# Mutating an antibody Fv against 2-phospho-L-lactate guanylyltransferase

The Fv covers a patch of strands and loops on 2-phospho-L-lactate guanylyltransferase from Actinomycetes. This surface offers three arginines, exposed aromatic rings and a proline-glycine bend.

Target: MQGTVYTFETDSREGVVLLDDGSPVPFDAAAFDAGGMRFLRPGQRVRMTLDPAGGRVVLVTLHTLPDPLR

Starting Fv: VH: QVQLQQSGPRLVRPSQTLSLTCAISGDSISSSKVDWSWIRQSPSRGLEWLGRTFYHGRWEDDYAVSVKSRITVNPDTSRNQFTLQLNSVTPEDTALYYCARENISTPELLIGLPYWGQGTLVTVSS VL: QSALTQPASVSGSPGQSITISCTGTSSDPGHQVFVSWYQQHPDKAPKVLLYEVSKRPSGVSSRFSGSKSGNTASLTISGLQAEDQADYHCSSYALDANVVFGGGTKLTVL

The two are predicted to dock like this:
Amino acid sequence: MQGTVYTFETDSREGVVLLDDGSPVPFDAAAFDAGGMRFLRPGQRVRMTLDPAGGRVVLVTLHTLPDPLR
Amino acid sequence: QVQLQQSGPRLVRPSQTLSLTCAISGDSISSSKVDWSWIRQSPSRGLEWLGRTFYHGRWEDDYAVSVKSRITVNPDTSRNQFTLQLNSVTPEDTALYYCARENISTPELLIGLPYWGQGTLVTVSS
Amino acid sequence: QSALTQPASVSGSPGQSITISCTGTSSDPGHQVFVSWYQQHPDKAPKVLLYEVSKRPSGVSSRFSGSKSGNTASLTISGLQAEDQADYHCSSYALDANVVFGGGTKLTVL
């Protein structure tokens, strides 16, 4: 699932992604840390993985990067 | 109030380096919610964003693909200013150059370019 | 880059409404999330009119409004006035968050 970074807080490493329809999808530090990046900025295109239960983001990373190691 | 004051030579010869300075007042260059950008404007290309510098644990930069091999944007925290260096210029680099503050945080700030310098017309000619 | 397409010129009479379009590429419809609009009078730096598609900064007239449908953002100026005669630029982010501008639109008030 893809979207555009809306906010990213450097200290907490949490943020919000907007889907193409404008729907906000929050993510936490664990999802960010799984993505292997130092930071995100508004405007970056990202891809997200939800948990199997659906609705919690477990991975956020740049749409062009490979999946990080398990 | 935030103000951006530009300075630098207005005439540069081909193959030389274009250097411009943007002095910041009413804000700190180390502010974590903003980026510091250079934009140029010409009749043939309109407005063209060239790049930015910003602080995120260390100084980072992003550059437009069209100039990435020739551009450097440098912060100077001691003078509260930032510079543009564009190497190996040609007449195609003749343009009106602006510095700007780029706001990136939401919802507290306007995302975009609300503060611009006065502009510097740089001519590249022999 | 030329990823954002604007009409080169538009015109209108005082009191009318006009619309300026800003169309992105079909390859990434999502990059239109952060559309901004700038007004530029001759010999002046651009001034922000709208950000995040439709939000107005303090001090910008409510005659300026914005919308988005698919890959096209629109700036609408209602109650057209002589001082609205200017160049208008849209901007957004590329996929890497580098800033891109449209080609600009010259508005003539007849």

Binder residues carry the prefix VH or VL, and unprefixed residues belong to the target. Numbering is sequential along each chain. Structures and outcomes are computed rather than measured, with each effect judged by comparing how a model rates the predicted interfaces. The starting Fv is the first lead.

## Trial 1

VL F34 lies against T4, V5, Y6, P42 and G43, while VL E52 hydrogen-bonds to Y6. What do VL F34Y and VL E52I do together?

Prediction: Predicted binding is greatly reduced. The model finds no reliable pose, so new contacts cannot be assigned. An added hydroxyl in a snug site or the loss of a polar partner for Y6 could be responsible.

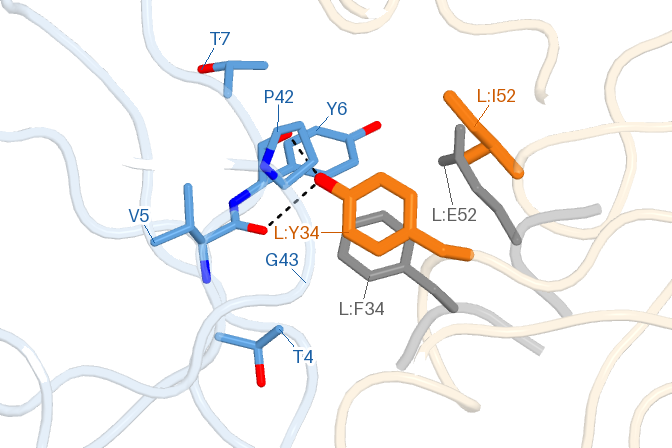
VL F34Y and VL E52I near Y6, P42 and G43, with old side chains gray, new ones orange and target residues blue. Each close-up shows one of several predicted models, with close polar atoms joined by dashes; the text follows the consensus of the predictions, so the two can differ.

## Trial 2

VH S105 has no stable target contact. VL L95 rests on R45, and their backbones share a hydrogen bond. How do VH S105R and VL L95D fare?

Prediction: Predicted affinity increases, and this becomes the current lead. VL D95 keeps both R45 contacts and adds a hydrogen bond to H63, while VH R105 grazes F8 and T10. Aspartate plausibly suits these polar neighbors better than leucine, though either mutation could contribute.

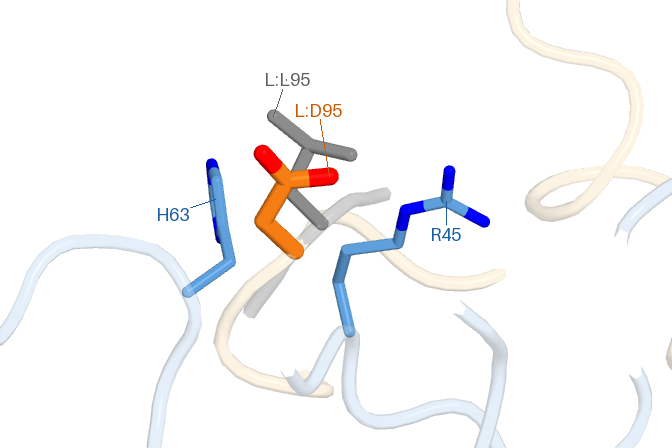
VL L95D beside R45 and H63.

## Trial 3

VH R58 touches R38 despite their like charges, and VL D95 bonds to R45 and H63. What follows from VH R58D with VL D95F?

Prediction: The variant is less likely to bind, by the model. VH D58 loses touch with R38, and VL F95 keeps the backbone bond but not the bond to H63. Either loss might outweigh the relief of charge repulsion.

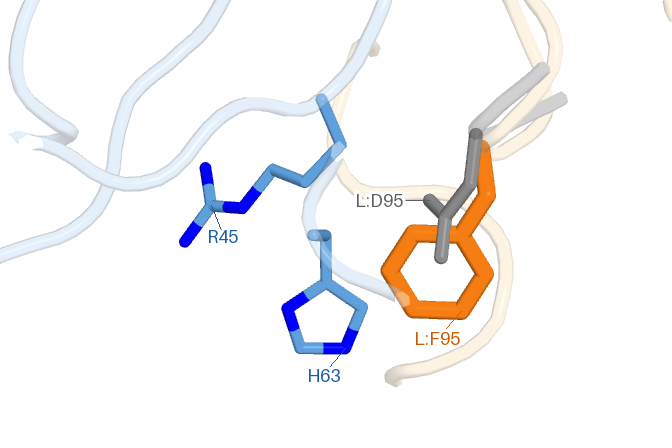
VL D95F beside R45 and H63.

## Trial 4

In the current lead, VL P29 touches D20 and VL A94 skims G43. What is the effect of VL P29I with VL A94D?

Prediction: Predicted binding is improved, and both mutations are kept. VL I29 makes no lasting contact, and VL D94 still only skims G43. However, VL H31 gains a backbone hydrogen bond to T4, and VL Q32 bonds to the G43 backbone, suggesting that the first VL loop settles differently.

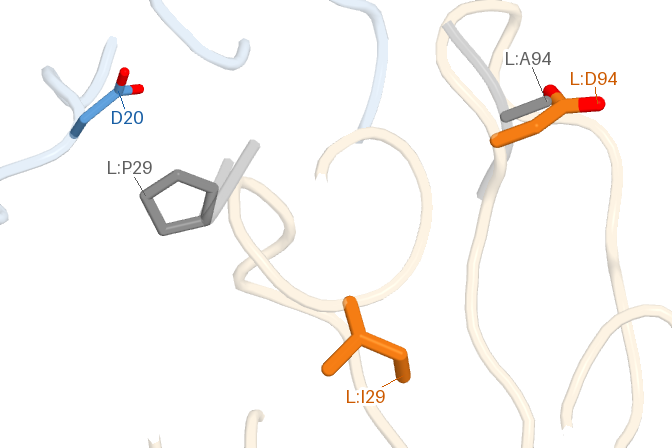
VL A94D and VL P29I, shown with D20.

## Trial 5

VH I104 sits on P42, and VL F34 meets Y6, P42 and G43. What happens with VH I104L and VL F34W?

Prediction: Predicted binding is essentially unchanged, so the current lead stays. VH L104 adds contact with R41, while VL W34 keeps Y6 and P42 but loses G43. These conservative mutations may be tolerated or may offset each other.

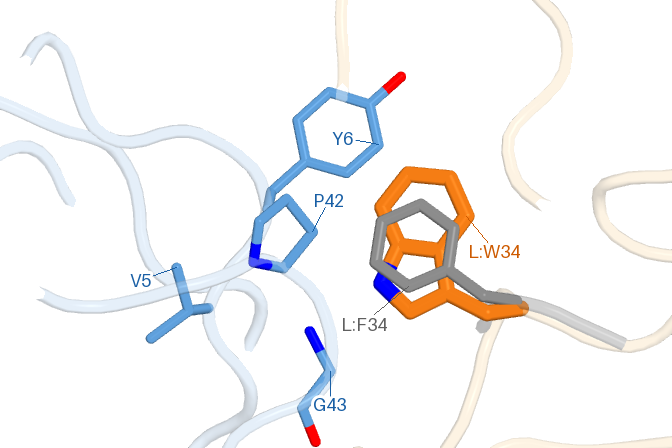
VL F34W among V5, Y6, P42 and G43.

## Trial 6

VH H56 lies against T10 and F39 and makes a backbone hydrogen bond to R38. VH T106 has no consistent contact. How does the model treat VH H56I with VH T106N?

Prediction: Predicted affinity decreases. VH I56 retains the packing but loses the bond, and VH N106 stays off the target. The missing bond is a plausible cause, although this pair cannot establish that.

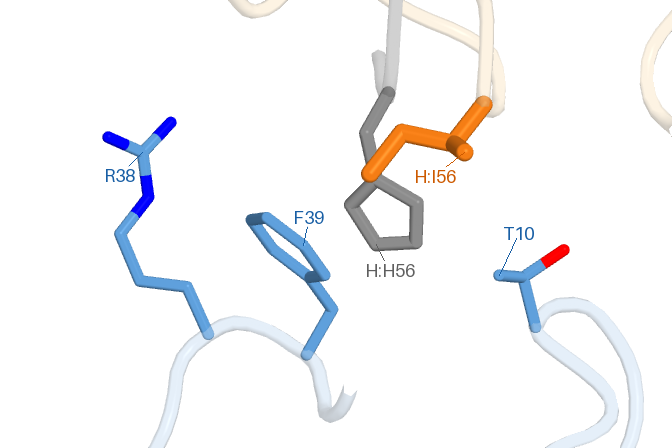
VH H56I near T10, R38 and F39.

## Trial 7

VL F34 spans Y6, P42 and G43, and VL E52 bonds to Y6. What comes of VL F34M with VL E52I?

Prediction: By the model, this variant is far less likely to bind. VL M34 touches T4 and Y6 but leaves the P42-G43 bend, and VL I52 merely brushes Y6. Losing both a flat ring and a hydrogen-bond acceptor probably loosens this region.

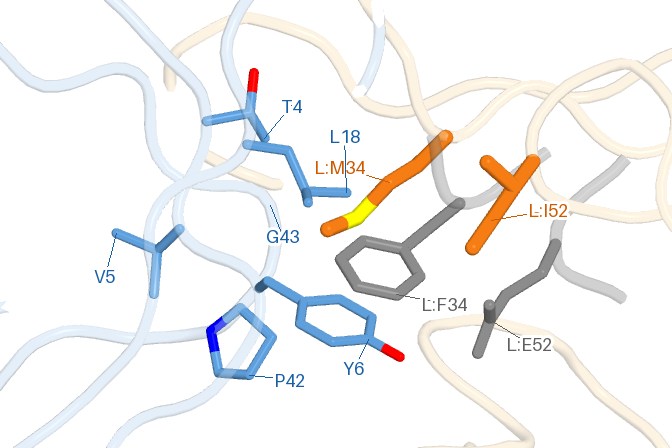
VL F34M and VL E52I around T4, Y6, P42 and G43.

## Trial 8

VL H31 contacts D20 and R45 and makes a backbone bond to T4. VL V33 touches Y6 and L18. How do VL H31Q and VL V33F compare?

Prediction: Predicted binding is reduced. VL Q31 gives up D20, while VL F33 leaves Y6 and lies against T4, L18 and G22. The larger ring may fit less well, but the two effects are not separated.

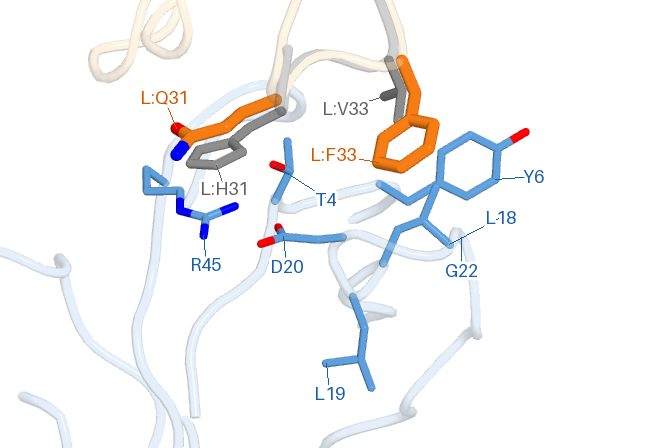
VL V33F and VL H31Q near Y6, L18, D20 and R45.

## Trial 9

VL H31 meets T4, D20 and R45, and VL E52 bonds to Y6. What if VL H31Q is paired with VL E52L?

Prediction: Predicted affinity decreases sharply. VL Q31 again loses D20, though it adds a backbone bond to R45, and VL L52 hardly reaches Y6. All three variants with a hydrophobic replacement for VL E52 fall steeply, which implicates its hydrogen bond, although each carries a second mutation.

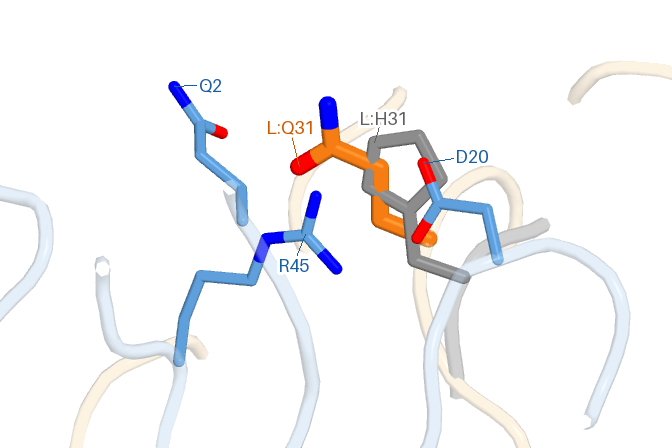
VL H31Q near Q2, D20 and R45.

## Trial 10

VL D94 grazes G43, and VL A97 nestles against R41, G43 and Q44. What results from VL D94I with VL A97Q?

Prediction: Modelled binding is much reduced. VL I94 has no stable contact. VL Q97 bonds to the backbones of P42 and Q44, but VL D95 loses its hold on R45. Added bulk may displace the loop, costing more than the new bonds return.

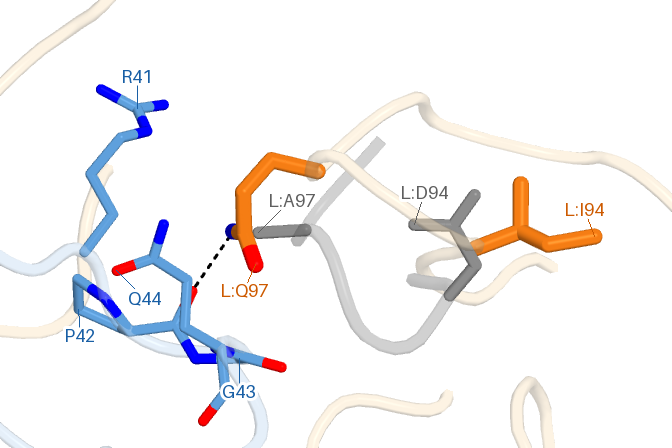
VL A97Q and VL D94I beside R41, P42, G43 and Q44.

## Trial 11

VL H31 touches both acidic D20 and basic R45. What does VL H31D do alone?

Prediction: The model makes binding far less likely. VL D31 keeps the T4 bond and forms a salt bridge with R45, but also places negative charge beside D20. Repulsion, together with lost histidine packing, probably outweighs the bridge.

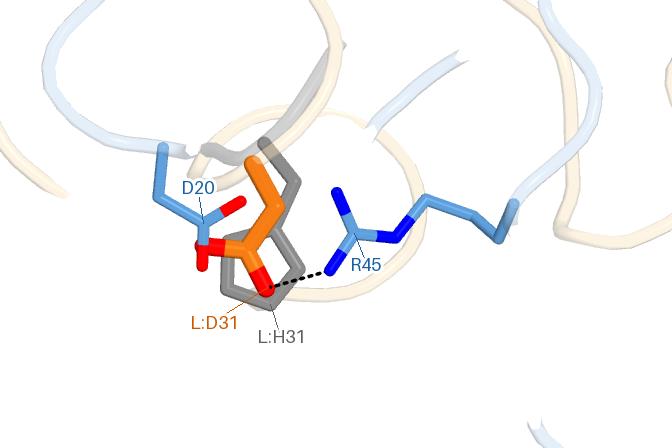
VL H31D beside D20 and R45.

## Trial 12

VH H56 contacts T10 and F39 and bonds to R38. How does VH H56I fare by itself?

Prediction: Computed affinity decreases. As in trial 6, packing survives and the backbone bond disappears. This mutation alone is enough for a decline, suggesting that hydrophobic contact cannot replace all that histidine provides.

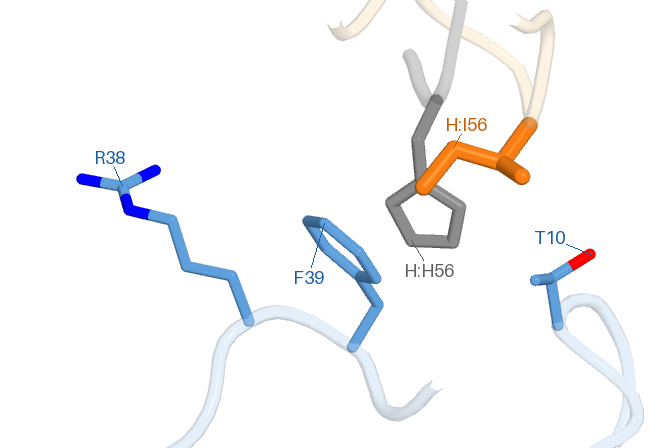
VH H56I against T10, R38 and F39.

## Trial 13

VL D96 makes only glancing contact with Q44. What does the charge reversal VL D96K do?

Prediction: Predicted affinity stays about level, and the mutation is not kept. VL K96 touches Q44 just as lightly, so charge seems to matter little here.

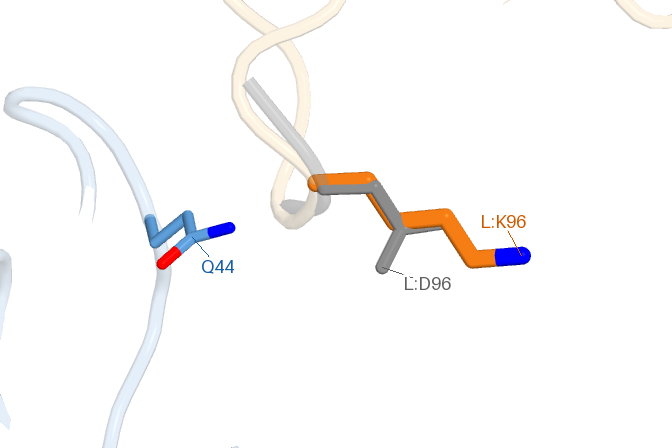
VL D96K near Q44.

## Trial 14

VH I111 rests against P42. What is expected of VH I111R?

Prediction: The variant is more likely to bind, by the model, and becomes the current lead. VH R111 trades the P42 contact for a hydrogen bond to the Y6 backbone, and VH P107 now touches T7. Arginine's long reach and hydrogen-bond donors likely explain the gain.

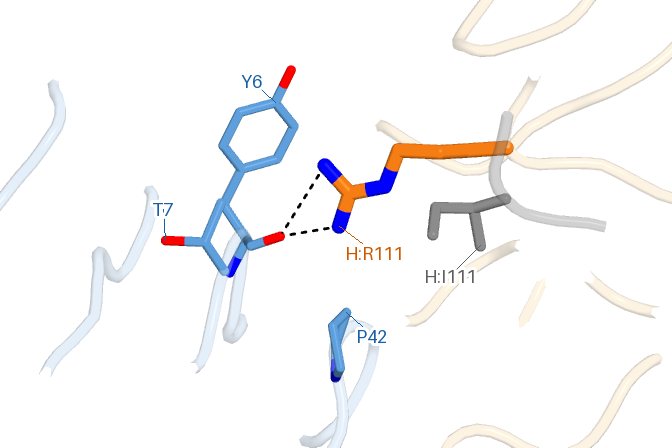
VH I111R near Y6, T7 and P42.

## Trial 15

VL D94 lightly touches G43. What happens with VL D94S?

Prediction: Predicted binding is reduced. VL S94 touches G43 equally lightly, while several VH contacts rearrange and VH P107 leaves T7. The local contacts do not explain the preference for aspartate.

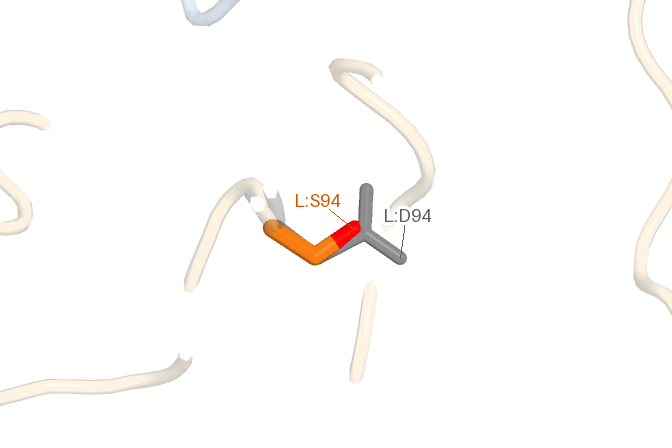
VL D94S, with no target residue near enough to be drawn.

## What the target wants from a binder

The best design is the lead from trial 14, carrying VH S105R, VH I111R, VL P29I, VL A94D and VL L95D. Its predicted binding is greatly improved over the start.

Final Fv: VH: QVQLQQSGPRLVRPSQTLSLTCAISGDSISSSKVDWSWIRQSPSRGLEWLGRTFYHGRWEDDYAVSVKSRITVNPDTSRNQFTLQLNSVTPEDTALYYCARENIRTPELLRGLPYWGQGTLVTVSS VL: QSALTQPASVSGSPGQSITISCTGTSSDIGHQVFVSWYQQHPDKAPKVLLYEVSKRPSGVSSRFSGSKSGNTASLTISGLQAEDQADYHCSSYDDDANVVFGGGTKLTVL

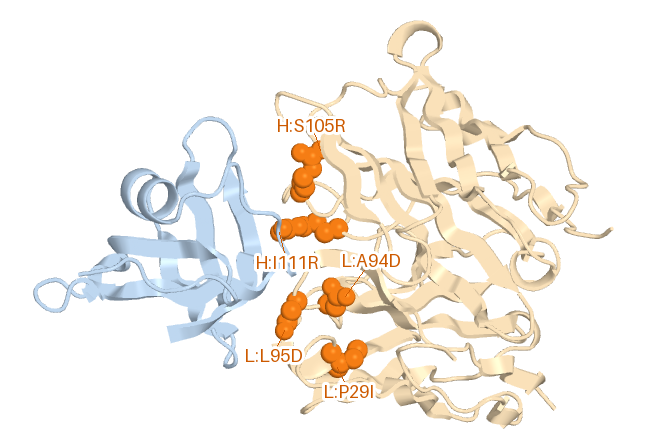
The final complex, with the target pale blue, the binder pale orange and side chains that differ from the start as orange spheres.

Around Y6, the predictions favor an aromatic ring at VL 34 that also covers P42, a hydrogen-bonding glutamate at VL 52, and an arginine at VH 111 that reaches the backbone. Near R45, they favor histidine at VL 31 and aspartate at VL 95, alongside aspartate at VL 94 and probably a small side chain at VL 97.

Beside T10 and F39, they prefer histidine to isoleucine at VH 56. Acidic residues meet the nearby arginines, VH D35 and VH E102 pairing with R41 and VH E60 with R38, although no trial mutates them.

The predictions argue against hydrophobic replacements for hydrogen-bonding residues, added bulk in the third VL loop, and an acid at VL 31, where reaching R45 also means approaching D20.